User: The target is the bacterial hydrogenase maturation factor HypA.

Target sequence: MHEMSLASALMEEIDRISRQNNILRIDEVELRIGVLKQVVPQVMEEAFRAVSLGTLAEGAILRQVEIGARALCEDCGMEFVPAPDDFLCPVCGKFSRNLLEGDEILLGSLTCVT

Starting binder: RHTMKFEPDNARAVARYDVDDLRHLFWMSRDGRRVWLAVFRPTPDPLLWVPLAEGRWITLDEFERLKAALRAAQ

Predicted structure:
Amino acid sequence: MHEMSLASALMEEIDRISRQNNILRIDEVELRIGVLKQVVPQVMEEAFRAVSLGTLAEGAILRQVEIGARALCEDCGMEFVPAPDDFLCPVCGKFSRNLLEGDEILLGSLTCVT
Amino acid sequence: RHTMKFEPDNARAVARYDVDDLRHLFWMSRDGRRVWLAVFRPTPDPLLWVPLAEGRWITLDEFERLKAALRAAQ
């Protein structure tokens, strides 16, 4: 399940950040999820709860923020909403995969105690 | 207690540049007066990007200069 792999990678990076900043406890993790990545929120939450057991993030709230997809047409400068299988600019009809957001997962914030 | 911010609140993504395996992301504030810059690195998971440090507000002049430098480095 890719949510479990994602949760494991996230927890590893939280551990790294925590060591570098002398963080004692994580209370909330904000994960910004591009809609094009098709993450299932409930599965992601349960995966994170599982990987965080016994760590400084045990019991932390995982806040998942959905980020809509936006692309930029390099030819006419129009921003548009692409679909997973449709990246045609609605104005000029040219294909553009110049994504401003919606195609990645970002760690957006950590609320912590040092 | 505090919140480390890697992405801004109340801002709109306006640019993305990938240079030397780092992703430079820029968000424009709602009033258009400043830009949030954050730099992200890849992780072993192909979907997840994580910040190098907390993001920061920069001026519009800094934004234009950084855009030019990043475009030249691609």

Expert: Every structure and outcome here is a computed prediction, with no lab measurement behind it.

User: True or false: the binder mutation Phe6→Ile is predicted to favor binding.

Expert: False; it is predicted to disfavor binding. Phe6, in a binder loop, lies against target Leu107, Gly108, Ser109 and Leu110. Isoleucine touches only Gly108, keeping their backbone hydrogen bond, and probably covers this strand less well than the ring.

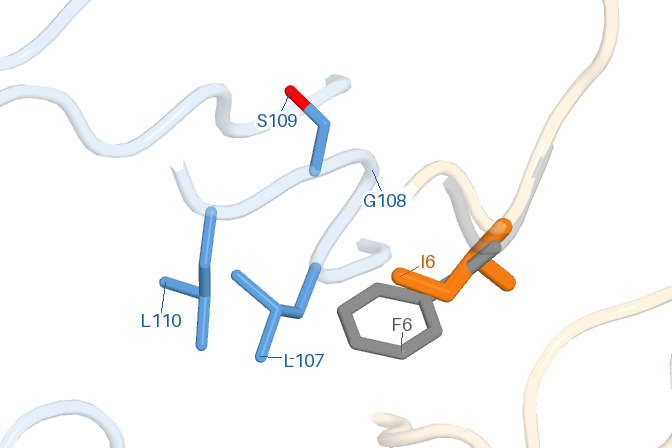
Phe6→Ile beside target Leu107 to Leu110, with the old side chain gray, the new orange and target residues blue. Throughout, dashed lines are the polar contacts of just the one model drawn; only those that persist from model to model count as bonds in the text.

User: Is His2→Arg/Ala13→Arg bad news for predicted binding?

Expert: No, it's good news, and this becomes the running best. Arg2 keeps its backbone pairing with target Cys112 but loses histidine's packing. Arg13, on the binder's second strand, adds a salt bridge to target Glu104 and a hydrogen bond to the Leu100 backbone. That plausibly helps, though neither mutation is tested alone.

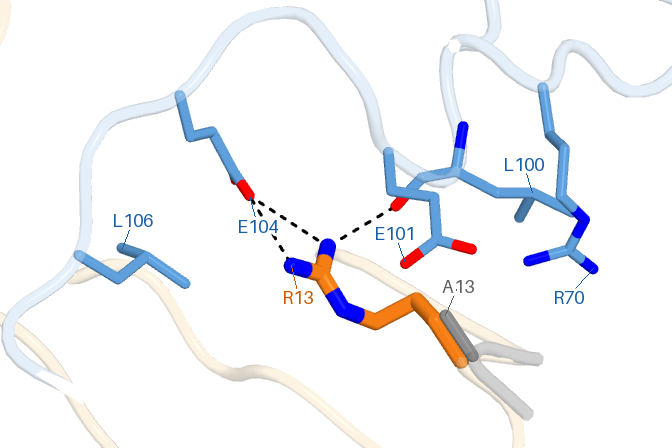
Ala13→Arg with target Arg70, Leu100, Glu101 and Glu104.

User: Is the Leu25→Val variant predicted to be the better binder?

Expert: No, predicted worse. Leu25, on the third strand, rests against target Leu106, which the shorter valine doesn't reach. Poorer packing, there or within the binder, may be responsible.

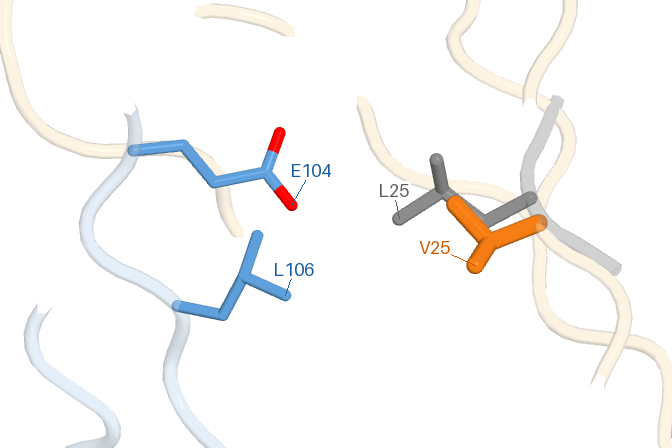
Leu25→Val with target Glu104 and Leu106.

User: Should I worry about Arg1→Lys?

Expert: No, it seems to leave predicted binding alone. Either positive side chain at the binder's tip pairs with target Asp27. A tie leaves the running best unchanged, so Arg1 stays.

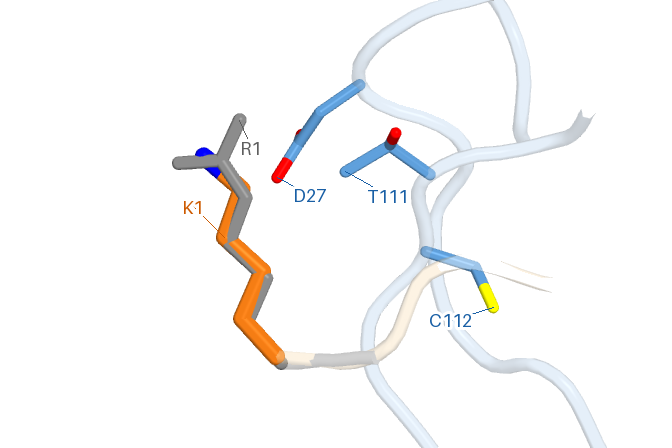
Arg1→Lys with target Asp27, Thr111 and Cys112.

User: True or false: relative to the running best, Phe6→Lys is expected to favor binding.

Expert: False; predicted binding is far worse. Lysine keeps the backbone bond to target Gly108 but none of the ring's packing, and binder Glu7 loses its own bond to Gly108. A flexible, charged chain seems ill suited to this largely nonpolar patch.

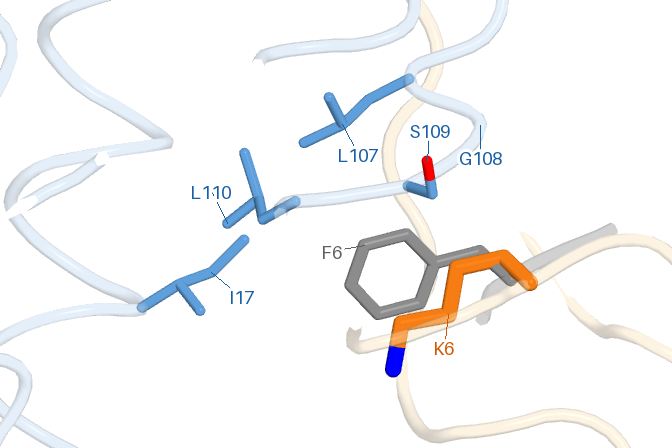
Phe6→Lys with target Ile17 and Leu107 to Leu110.

User: Is Arg12→Trp/Arg13→Leu bad news?

Expert: Yes, it's bad news for predicted binding. Trp12 gives up the salt bridge to target Glu79 and finds no lasting partner, while Leu13 loses target Glu104 and Leu100. Removing two positive charges from this acidic area is a likely cause, though their shares are unknown.

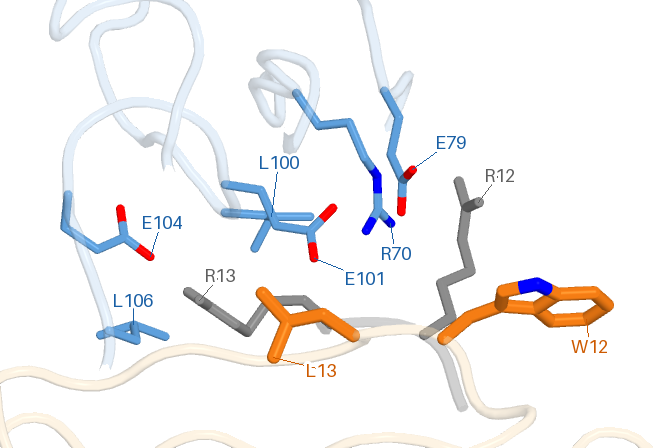
Arg12→Trp/Arg13→Leu with target Arg70, Glu79, Leu100 and Glu104.

User: Is Val14→Lys/Arg23→His predicted to bind better?

Expert: No, predicted comparable, so neither is kept. Binder position 14 only grazes target Leu100 either way. His23 loses the third strand's salt bridge to target Glu104, which may be dispensable while binder Arg13 still pairs there.

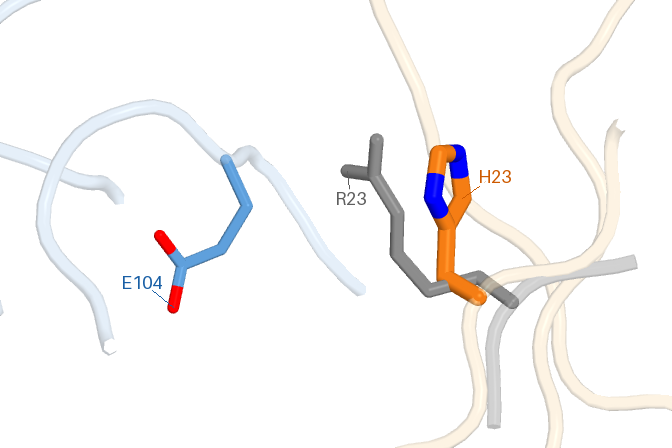
Arg23→His with target Glu104.

User: Should I worry about Arg1→Tyr/Arg13→His?

Expert: Yes, binding is predicted to worsen. Tyr1 trades the salt bridge with target Asp27 for contact with Val113. His13 still hydrogen-bonds to target Leu100 but loses the Glu104 bridge. Either missing charge pair could matter.

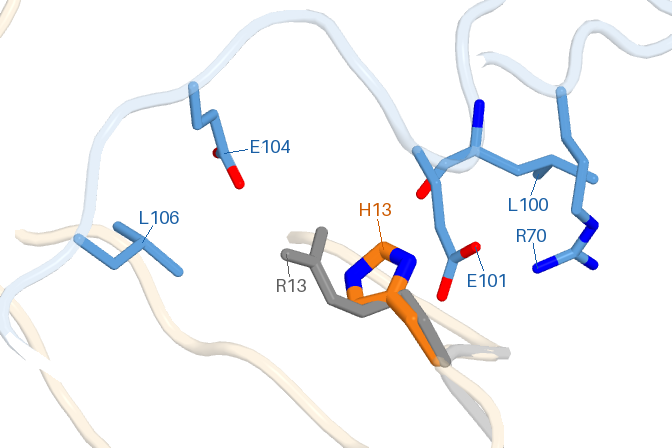
Arg13→His with target Arg70, Leu100, Glu101 and Glu104.

User: True or false: Leu47→Gln is predicted to favor binding.

Expert: False; predicted binding is unaffected, and Leu47 stays. In this binder loop, glutamine preserves the contacts with target Lys37 and Ile105 and hydrogen-bonds to target His2, so a polar residue seems acceptable.

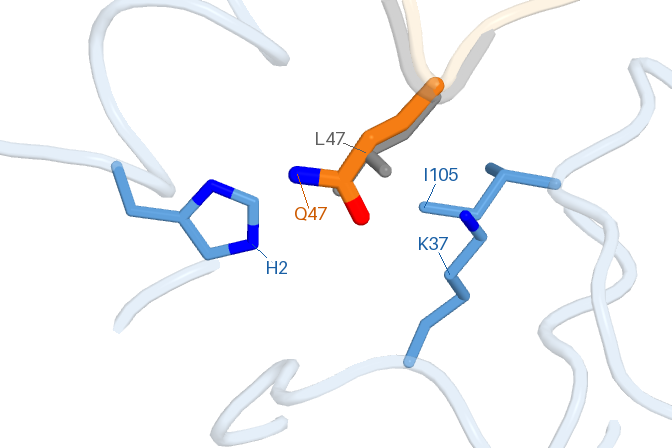
Leu47→Gln with target His2, Lys37 and Ile105.

User: Is Glu7→Ala bad news?

Expert: No, it's good news for predicted binding, and it joins the running best. The salt bridge to target Arg32 disappears, but that arginine now hydrogen-bonds to the backbone of binder Ala7 and Pro8. A smaller side chain may let the loop settle against it.

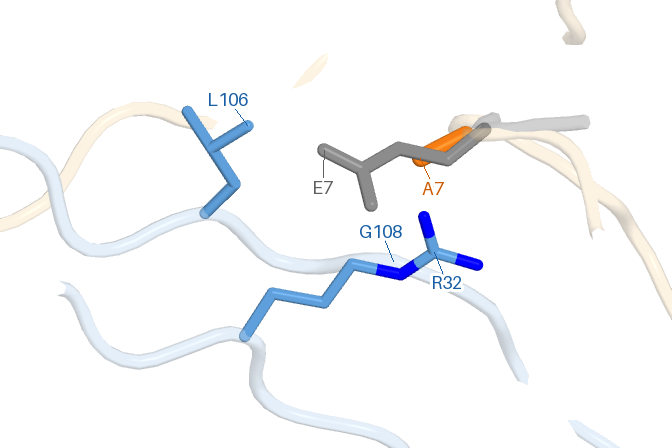
Glu7→Ala with target Arg32, Leu106 and Gly108.

User: Is Phe6→His/Arg13→Met predicted to be the better binder?

Expert: No, predicted worse. The smaller, more polar ring of His6 misses target Leu110, and uncharged Met13 loses target Glu104 and Leu100. This step cannot separate the two effects.

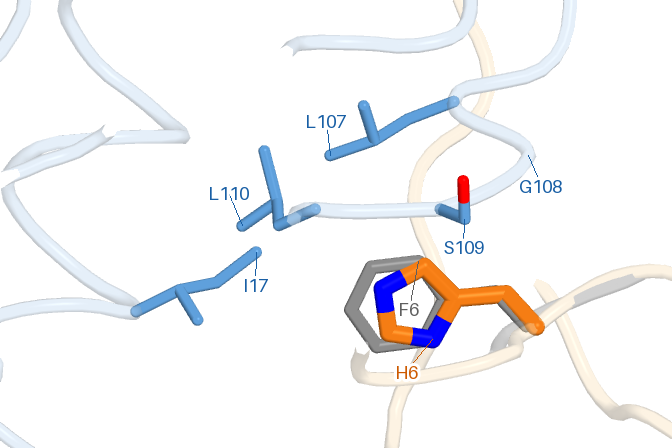
Phe6→His with target Ile17 and Leu107 to Leu110.

User: Is Lys5→Arg/Leu66→Ile cause for worry?

Expert: No, it seems to leave predicted binding alone, and it isn't kept. Arg5, on the first strand, pairs with target Glu30 but sits near target Arg32 and Arg63, so attraction and repulsion may cancel. Position 66, in the binder's helix, makes no consistent target contact either way.

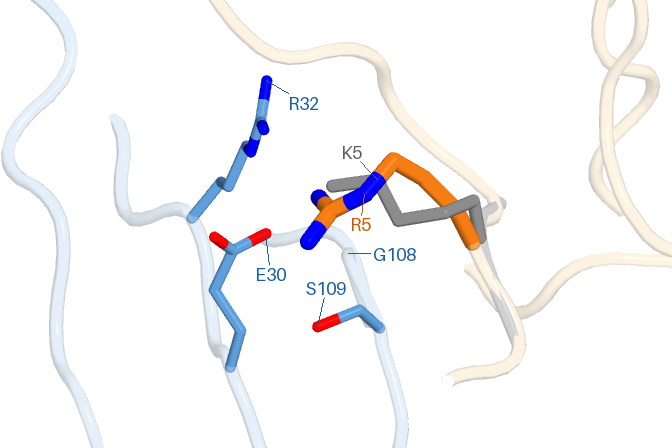
Lys5→Arg with target Glu30 and Arg32.

User: True or false: Thr43→Arg is expected to favor binding.

Expert: True, predicted binding improves, giving a new running best. Threonine, on the fourth strand, touches only Glu13 of the target helix. Arginine also reaches Ala9 and forms a salt bridge with Glu12, while binder Pro46 settles against the same helix. Length and positive charge probably suit this acidic face, even though binder Leu25 and Trp27 lose contact with target Leu106.

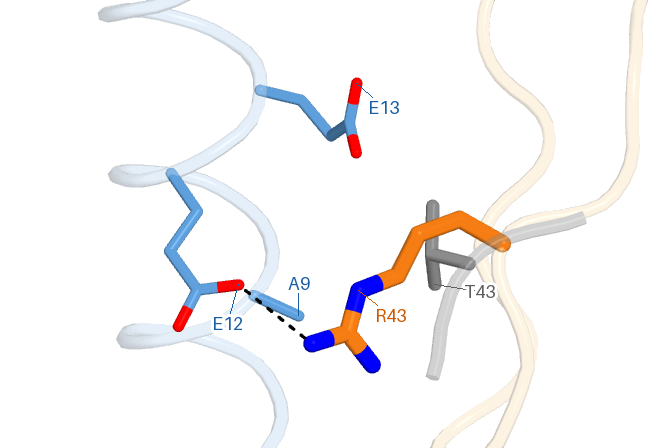
Thr43→Arg with target Ala9, Glu12 and Glu13.

User: Is Trp27→Tyr bad news?

Expert: No, neither good nor bad for predicted binding, so Trp27 stays. It only brushes target Arg32 from the third strand, so little seems lost when tyrosine makes no lasting contact.

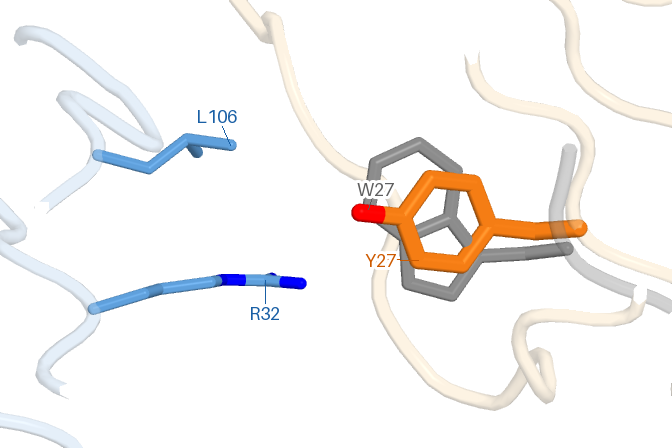
Trp27→Tyr with target Arg32 and Leu106.

User: Is the Trp49→Met variant predicted to bind better?

Expert: No, predicted comparable, and Trp49 remains. Both residues lie against target Glu104 and Leu106 and pair the binder's fifth strand with the backbone of target Ile105 and Leu107. That pairing apparently needs no aromatic ring.

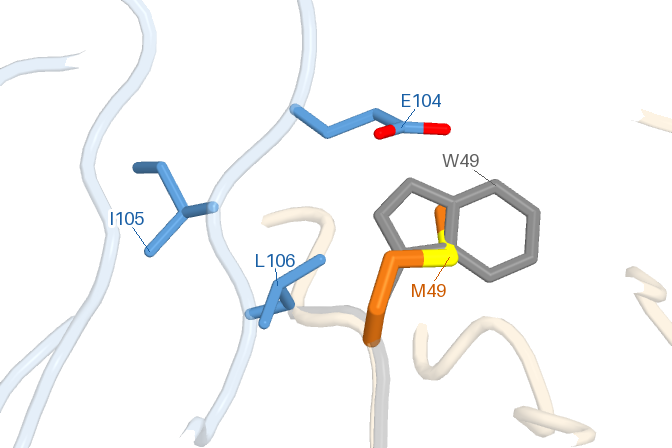
Trp49→Met with target Glu104, Ile105 and Leu106.

User: Should I worry about Phe6→Tyr/Leu48→Pro?

Expert: Yes, binding is predicted to worsen. Tyr6 exchanges target Leu110 for Ile17, Pro48 exchanges target Leu10 for Leu6, and binder Arg41 loses its salt bridge to target Glu13. Proline may distort the fifth strand, but either mutation could be responsible.

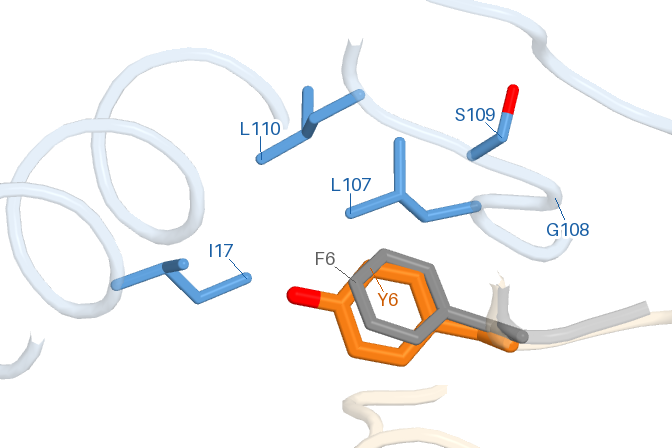
Phe6→Tyr with target Ile17 and Leu107 to Leu110.

User: True or false: Arg1→His is predicted to favor binding.

Expert: False; predicted binding is unaffected, so Arg1 stays. Histidine replaces the salt bridge to target Asp27 with a hydrogen bond and touches Val113, suggesting that a full charge is optional here.

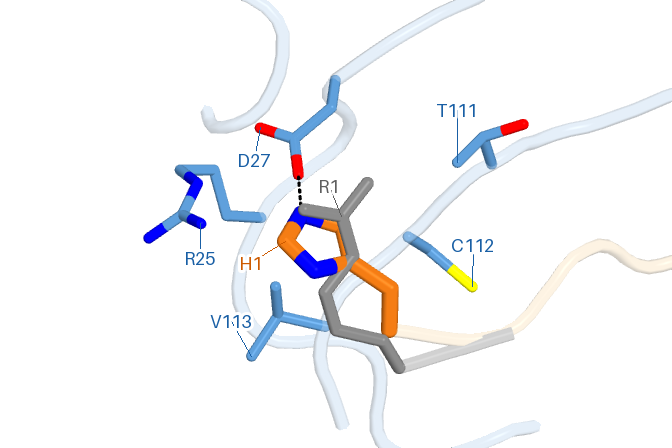
Arg1→His with target Asp27 and Val113.

User: Is Thr3→Gln/Arg13→Phe bad news?

Expert: No, it is predicted to be neither good nor bad, and it isn't kept. Gln3 swaps a hydrogen bond to target Thr111 for contact with Ser109. Phe13 loses target Glu104 and Leu100, although binder Arg16 picks up the Leu100 backbone. The contacts don't clearly explain why this step tolerates losing Arg13.

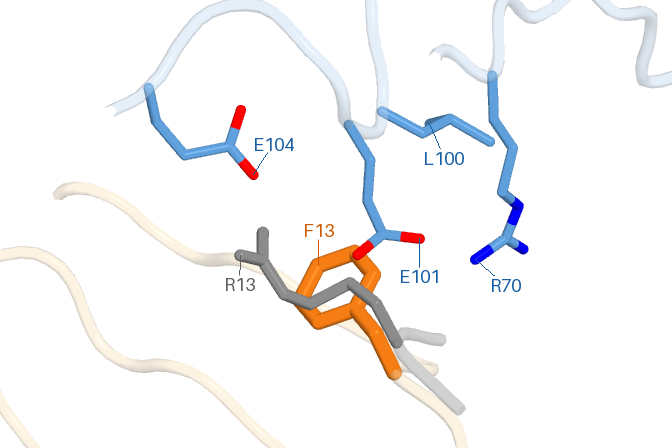
Arg13→Phe with target Arg70, Leu100, Glu101 and Glu104.

User: Is the Pro46→Gly variant predicted to be the better binder?

Expert: No, predicted comparable, so Pro46 stays. Glycine gives up this loop position's packing against target Ser5, Leu6 and Ala9, but binder Leu47 takes over the first two, which may compensate.

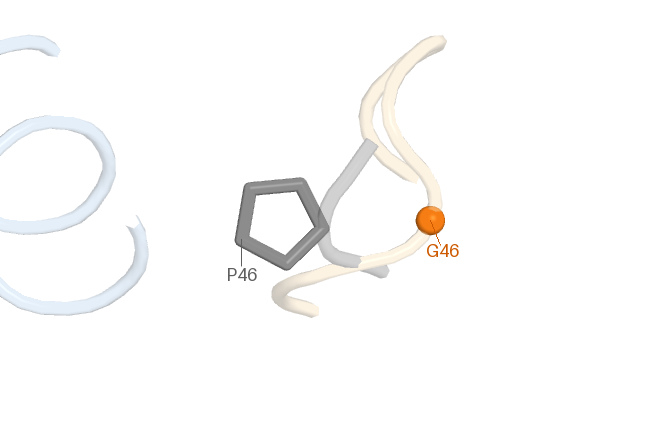
Pro46→Gly, with the old binder laid onto the new pose.

User: Which design is best overall, and what does this target want?

Expert: The best carries His2→Arg/Glu7→Ala/Ala13→Arg/Thr43→Arg. It is predicted to bind far better than the start, with a confidently modelled interface.

Final binder: RRTMKFAPDNARRVARYDVDDLRHLFWMSRDGRRVWLAVFRPRPDPLLWVPLAEGRWITLDEFERLKAALRAAQ

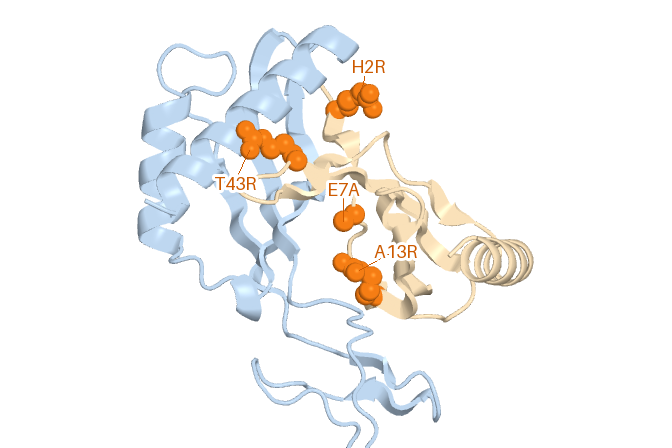
The final complex, with the target pale blue, the binder pale orange and side chains that differ from the start as orange spheres.

The predictions favor backbone pairing along target Ile105 to Cys112, through binder positions 2, 4, 6, 7 and 49. Around that pairing they favor phenylalanine at 6, alanine over glutamate at 7, and leucine over valine at 25, although Leu25's target contact doesn't persist.

They also favor positive side chains facing acidic patches: binder Arg43 at target Glu12 and, less certainly, binder Arg12 and Arg13 at target Glu79 and Glu104. Those two change only in paired mutations, and one pair replaces Arg13 without penalty. Binder positions 1, 27, 46, 47 and 49 tolerate the single mutations tried.

The predictions argue against isoleucine and especially lysine at binder position 6 and, more tentatively, against proline at 48 or removing both charges at 12 and 13.